# Mutating a minibinder against an HxlR family transcriptional regulator

Target, an HxlR family transcriptional regulator: MTSSVTTYQCSVTATVDVAGGKWKPLIVHYLMDGTKRYGELRRLIGTVTQRSLTLQLRELELDGIVIREVFAEVPPRVEYTLTEFGRTLAPVLDAMKAWGDAYIERLGHPVLRESRADR

Starting minibinder: GMTYREALADVAGYDSADAMDDDDVAEYLLNPPDVILEAAKKSPKKERILRKARKEKKKEVYGDDQ

In silico complex, binder last:
Amino acid sequence: MTSSVTTYQCSVTATVDVAGGKWKPLIVHYLMDGTKRYGELRRLIGTVTQRSLTLQLRELELDGIVIREVFAEVPPRVEYTLTEFGRTLAPVLDAMKAWGDAYIERLGHPVLRESRADR
Amino acid sequence: GMTYREALADVAGYDSADAMDDDDVAEYLLNPPDVILEAAKKSPKKERILRKARKEKKKEVYGDDQ
Repeated sequence: MTSSVTTYQCSVTATVDVAGGKWKPLIVHYLMDGTKRYGELRRLIGTVTQRSLTLQLRELELDGIVIREVFAEVPPRVEYTLTEFGRTLAPVLDAMKAWGDAYIERLGHPVLRESRADR
Repeated sequence: GMTYREALADVAGYDSADAMDDDDVAEYLLNPPDVILEAAKKSPKKERILRKARKEKKKEVYGDDQ
């Protein structure tokens, strides 16, 4: 893949560019437990538009995080899978979630507070 | 006349246009698998219909301009 030269002041900026934003963390998260079709990702995320999902998946492909596979059966089946490199984002997403959980707890939102899944 | 969904369902191998959901349509129009492109070439009418539909879908998804 050929892209414009990118200069980062900090490695964290590179991570944010590749895996940050509104939808990319969720896309990567749902792909961690297996291959998904486009519609499955839309349903799992819930509120993402076709525009956003299409653009975000293309960027993840371009960055080598996701691979799109076409199976030439009838009708053709198209699937999205994390690359080996993409799977290395797992500890990054885990850290983001852990920090987010602590942040939400600190805000004290008793009306919106959720039960922890670790019970 | 034939709708773009009917043309797409036929070249993709669905029993009917109703068997494709909107996400299947988006996937096939925006990033057509080669088998769909090759099947569309076998019918100039379907190819024309689908070319127009792809232009409209790209406009819907990516907007009028950058």

Nothing here rests on a measurement; structures and outcomes alike are predictions.

## Around the target's Arg68

The first design makes the binder mutations Tyr28→Leu and Asn31→Pro, and is predicted to diminish binding sharply. Originally, Tyr28 lies against target Pro76 and hydrogen-bonds to its backbone, while the Asn31 backbone bonds to target Arg68. The mutant cannot be placed reliably. Leucine lacks the hydroxyl and proline constrains the backbone, so either could be responsible.

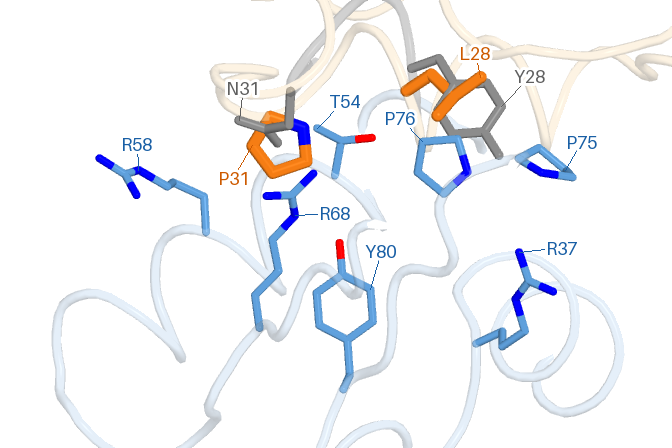
Tyr28→Leu and Asn31→Pro near target Arg68 and Pro76, with old side chains gray, new ones orange and target residues blue. The close-ups each come from a single predicted structure, whose polar contacts are dashed; the text follows the consensus of the predictions, so the two can differ.

Asn31→Arg with Lys57→Ile comes out behind the starting design in the prediction. Arg31 forms a salt bridge to target Glu61, but brings positive charge close to target Arg68. Ile57 gives up lysine's hydrogen bond to target Gln50, and binder Asp22 loses its bond there too. Repulsion and lost bonds plausibly outweigh the new bridge.

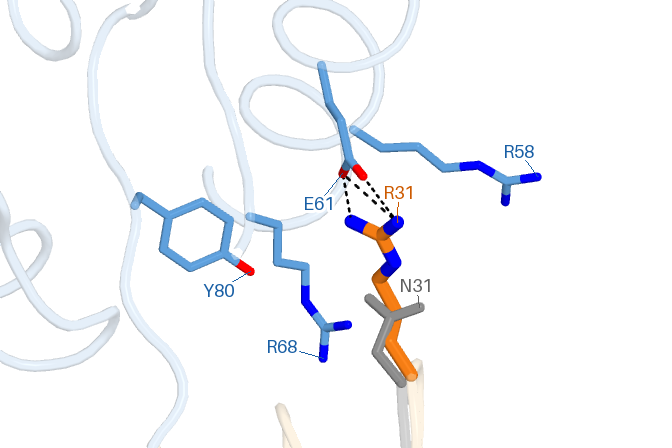
Asn31→Arg beside target Glu61 and Arg68.

Leu30→Ile with Asn31→Asp is expected to enhance affinity. Ile30 rests against target Thr54 just as leucine does. Asp31, in the loop after the binder's second helix, keeps the backbone bond to target Arg68 and adds a salt bridge to it. Complementary charge in a side chain of similar shape is the likelier explanation, though the mutations are not tested separately. Both are carried forward.

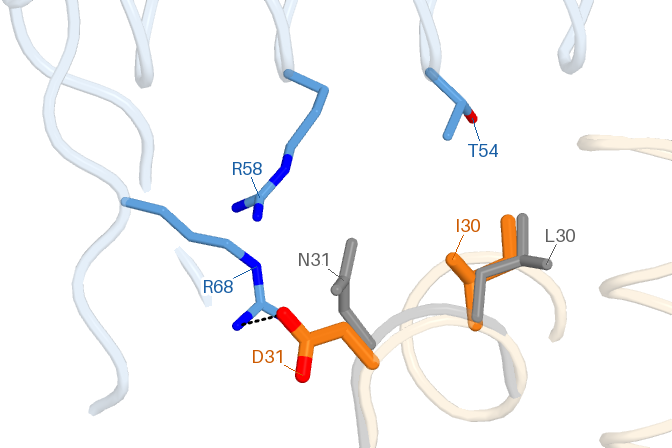
Leu30→Ile and Asn31→Asp with target Thr54, Arg58 and Arg68.

## The acidic second helix and its surroundings

With Glu27→Asp and Glu60→Ala, the prediction falls far behind the best design so far. Glu27, on the second helix, pairs with target Arg68 and hydrogen-bonds to target Tyr80; Glu60, on the fourth, only grazes target Arg51. No dependable complex emerges, so the contacts cannot tell us which change matters.

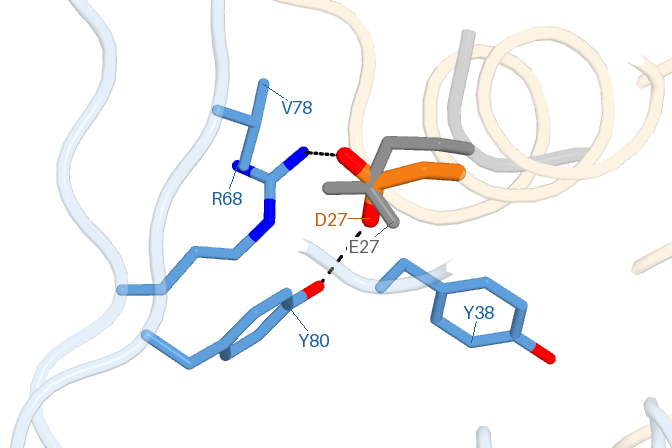
Glu27→Asp among target Tyr38, Arg68, Val78 and Tyr80.

Asp23→Asn together with Glu60→Arg is expected to reduce affinity greatly. Asp23 nestles against the target's Tyr38 and Gly39, forming a salt bridge with its Arg42 and a hydrogen bond with its Gln50. The mutant's placement is uncertain, but both mutations make the binder less negative, which may suit this arginine-rich surface poorly.

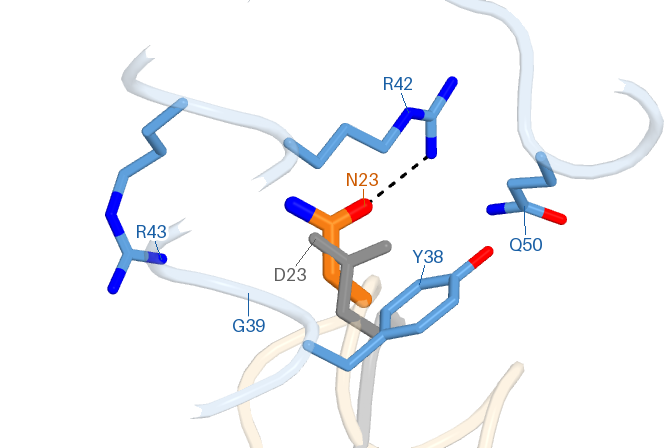
Asp23→Asn near target Tyr38, Arg42 and Gln50.

Combining Asp23→Glu with Val35→Arg is predicted to diminish binding markedly. Glu23 retains aspartate's contacts, while Arg35, on the third helix, trades target Ala72 for Val74. Elsewhere, binder Asp22 loses its bond to target Gln50, and binder Tyr28 its snug fit against target Pro76. One or both longer side chains may nudge the binder out of position.

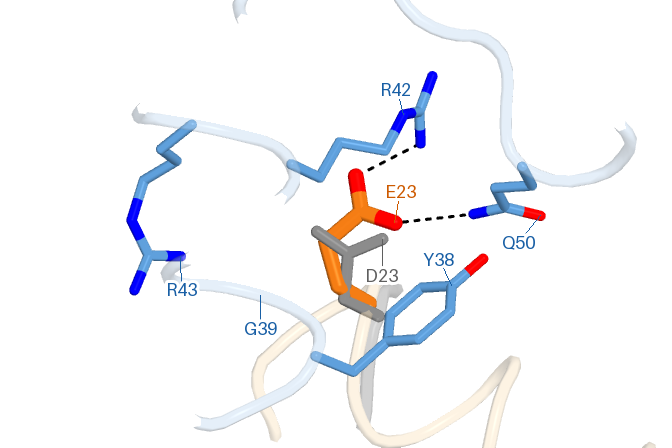
Asp23→Glu with target Tyr38, Gly39, Arg42 and Gln50.

The design carrying Ala12→Ile and Pro33→Phe comes out far behind in the prediction. Ala12, on the first helix, skims the target's Val74–Pro76 loop, and Pro33 sits against target Val70 and Pro76. The modelled complex is too uncertain to read; crowding, or the loss of a proline that stiffens the binder's loop, are possible causes.

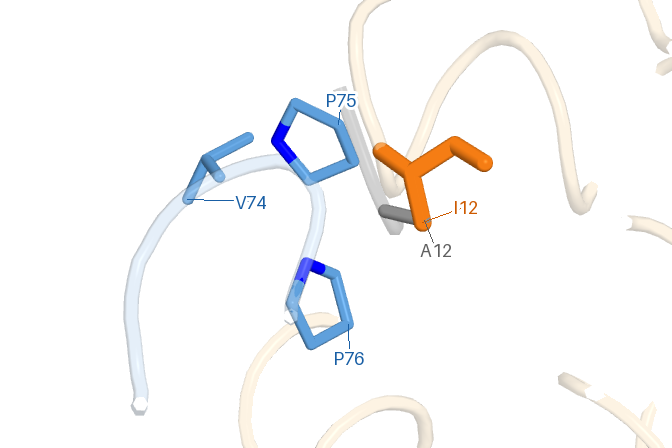
Ala12→Ile facing target Val74, Pro75 and Pro76.

## Between the target's Gln50 and Tyr80

Ala26→His with Glu27→Asp is predicted to boost binding. Where alanine hardly reaches target Gln50, His26 hydrogen-bonds to target Tyr38, Gln50 and Thr54, its ring offering both bulk and polar atoms. Asp27 keeps the salt bridge to target Arg68 and the bond to target Tyr80, adds a backbone bond with that arginine, and now leans on target Tyr38. Binder Val61 gains contact with target Arg51 and Leu55, although binder Ile30 and Lys57 lose their hold on target Thr54 and Gln50, respectively.

Since Glu27→Asp fares badly alongside Glu60→Ala, histidine is the tempting explanation, but the two neighbors may work together. Both mutations are carried forward.

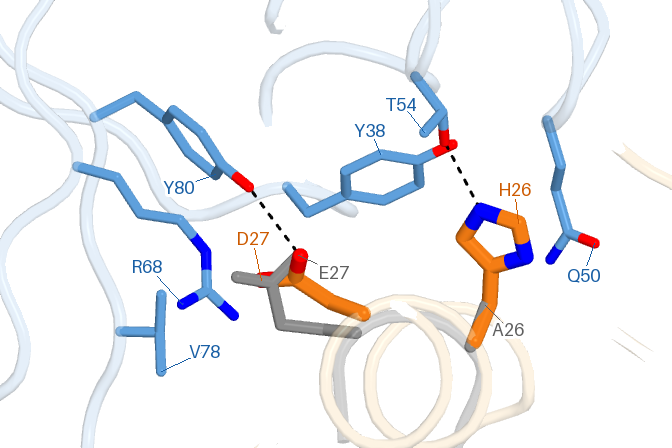
Ala26→His and Glu27→Asp with target Tyr38, Gln50, Thr54, Arg68 and Tyr80.

Asp22→Ala plus Asp31→Glu is expected to reduce affinity substantially relative to the best design so far. Asp22 has only a glancing contact with target Gln50 to lose. Glu31 keeps the backbone bond to target Arg68 but not the salt bridge, and binder Asp23 loosens against target Tyr38, Arg42 and Gln50. This suggests that the acid's reach matters as well as its charge, though position 22 may contribute.

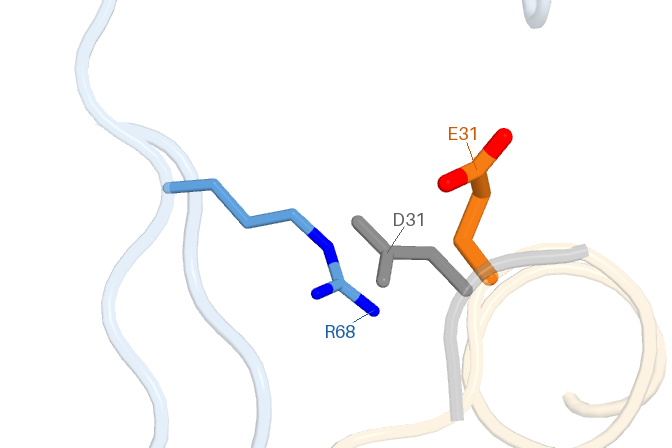
Asp31→Glu beside target Arg68.

Asp22→Gly and Asp27→Leu put the next design far behind in the prediction. Gly22 remains marginal to the interface. Leu27 touches target Tyr38 and Val78 but forfeits the polar bonds to target Arg68 and Tyr80, and binder His26 stops bonding to target Gln50. Hydrophobic contact seems a poor substitute for the carboxylate, and glycine may also loosen the helix.

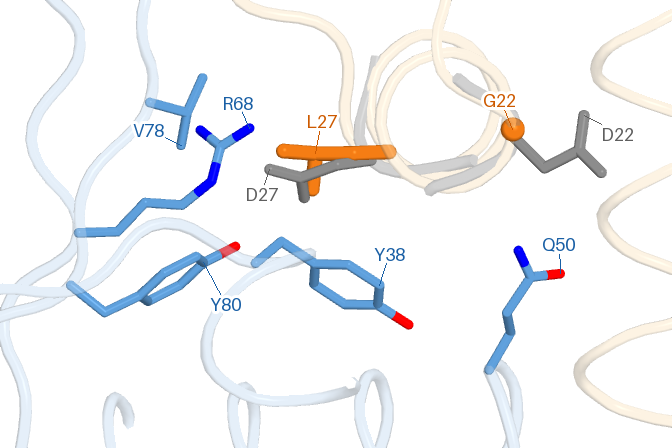
Asp22→Gly and Asp27→Leu near target Tyr38, Gln50, Arg68 and Tyr80.

His26→Leu, paired with Gln66→Glu, is predicted to diminish binding steeply. Leu26 still lies against target Tyr38 and Gln50, but its side chain cannot hydrogen-bond, and binder Val61 fits less closely against target Arg51. Position 66, at the binder's tail, makes no lasting contact in either form. The loss of histidine's polar atoms is therefore the more plausible cause.

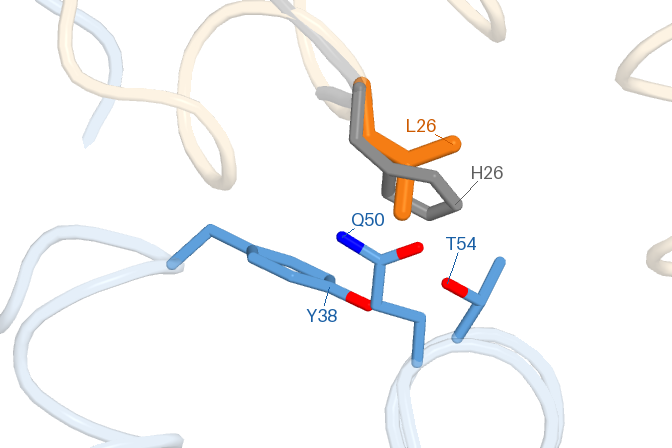
His26→Leu among target Tyr38, Gln50 and Thr54.

## The target's proline loop and the neighboring polar patch

Tyr14→Leu with Tyr28→Trp comes out behind in the prediction. Leu14 preserves the contact with target Pro75. Trp28 spreads across target Pro75 and Pro76 but lacks tyrosine's bond to the Pro76 backbone. The broader ring apparently fails to make up for that bond, for the smaller side chain at position 14, or for both.

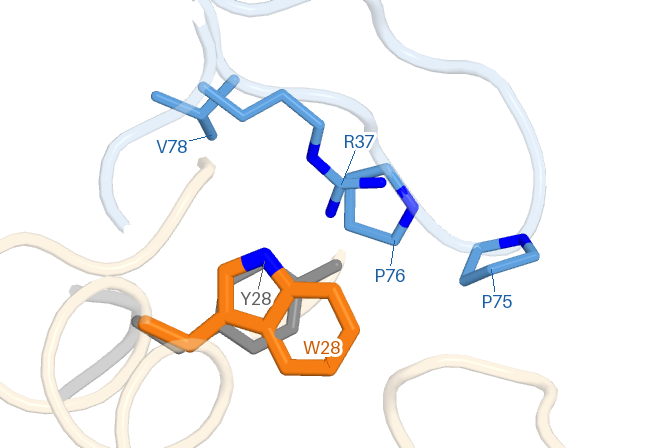
Tyr28→Trp near target Pro75 and Pro76.

Introducing Asp27→Gly and Tyr28→Phe is expected to reduce affinity. Gly27 merely brushes target Arg68, with no side chain to bond to it or to target Tyr80. Phe28 stays against target Pro76 without the hydrogen bond, and binder His26 loses its bond to target Gln50. Each mutation removes a polar anchor, so both may share in the loss.

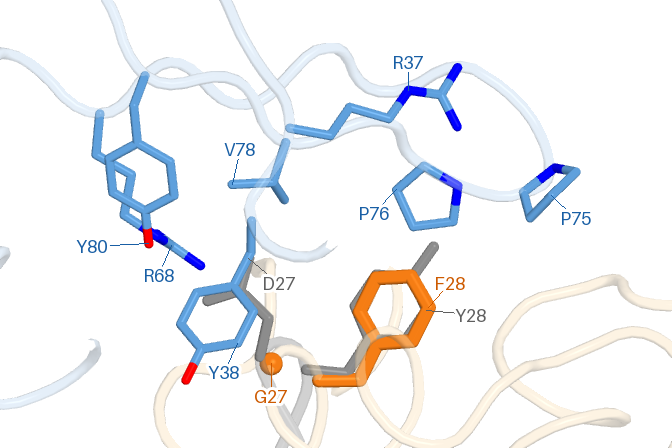
Asp27→Gly and Tyr28→Phe with target Arg68, Pro76 and Tyr80.

For His26→Thr with Pro33→Met, the prediction is greatly diminished binding. The binder finds no convincing position, leaving no new contacts to interpret. Threonine may be too short to span target Tyr38, Gln50 and Thr54 as histidine does, while methionine replaces a rigid contact with target Val70 and Pro76 by a flexible chain.

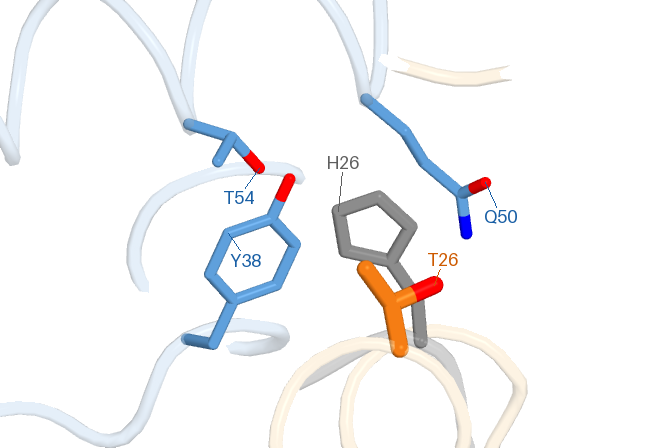
His26→Thr, laid onto the earlier design's pose, with target Tyr38, Gln50 and Thr54.

A design with Tyr14→Gln and Asp23→His lands far behind in the prediction. Gln14 still meets target Pro75. His23 occupies aspartate's spot but makes neither the salt bridge to target Arg42 nor the bond to target Gln50. Binder Asp27 also loses its backbone bond with target Arg68, and binder Val61 its contact with target Leu55. The missing charge is a reasonable suspect.

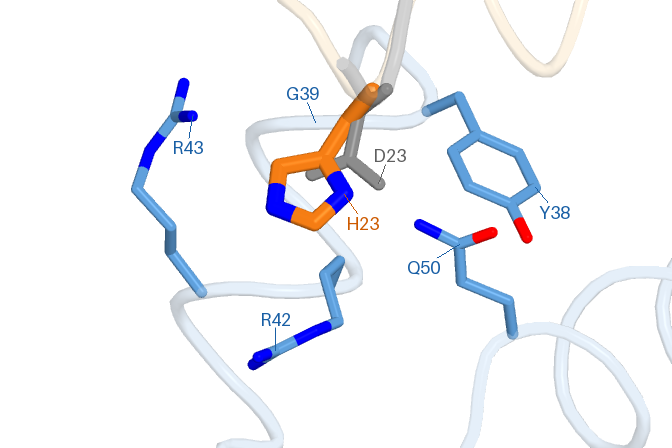
Asp23→His beside target Tyr38, Gly39, Arg42 and Gln50.

## The binder's fourth helix

Lys57→Gln with Tyr62→Ile is expected to reduce affinity sharply. Lys57 is by now only in light contact with target Gln50, whereas Tyr62 rests on target Leu55. Neither replacement engages the target consistently. Binder Tyr28 picks up contacts with target Arg37 and Val78, but these seem unable to offset the looser grip of the fourth helix.

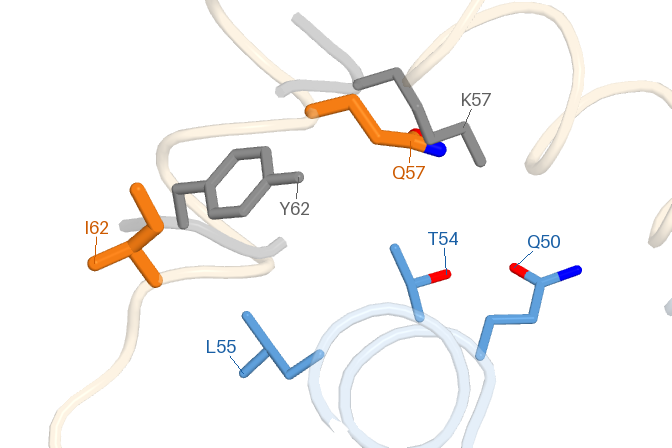
Lys57→Gln and Tyr62→Ile near target Gln50, Thr54 and Leu55.

## The interface as a whole

The best design overall carries Ala26→His, Glu27→Asp, Leu30→Ile and Asn31→Asp. It comes out far ahead of the start in the prediction, with a confidently modelled interface.

Its sequence: GMTYREALADVAGYDSADAMDDDDVHDYLIDPPDVILEAAKKSPKKERILRKARKEKKKEVYGDDQ

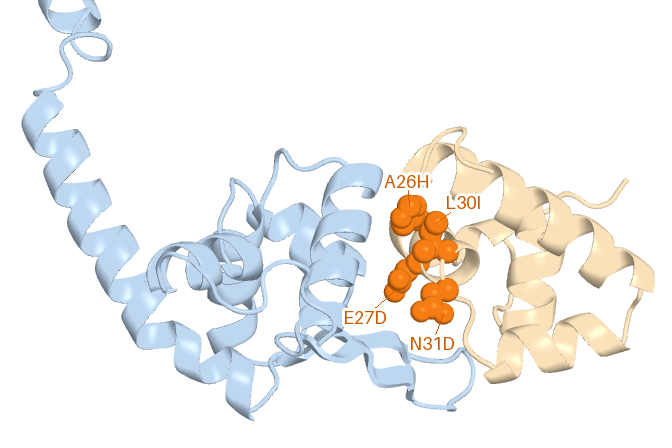
The whole final complex, with the target pale blue, the binder pale orange and side chains that differ from the start as orange spheres.

The predictions favor acids facing the target's arginines: binder Asp23 at Arg42, Asp24 at Arg37, and Asp27 and Asp31 at Arg68. Aspartate is the best supported choice at binder positions 23 and 31, while either acid makes the salt bridge from 27. At position 26 they favor histidine, a polar ring able to bond with target Tyr38, Gln50 and Thr54.

Largely nonpolar contacts flank this center. Binder Tyr14, Tyr28, Pro33, Val35 and Ile36 cover the target's proline loop, with Tyr28 also bonding to its backbone, and binder Val61 and Tyr62 meet target Leu55.

Because every design changes two residues, preferences at single positions remain inferences. With that caution, the predictions argue against positive charge beside target Arg68, neutral replacements for binder Asp23 or Asp27, and removal of the hydrogen-bonding groups at binder positions 26 and 28. They also favor leaving the binder's rigid Pro33 and aromatic Tyr62 in place.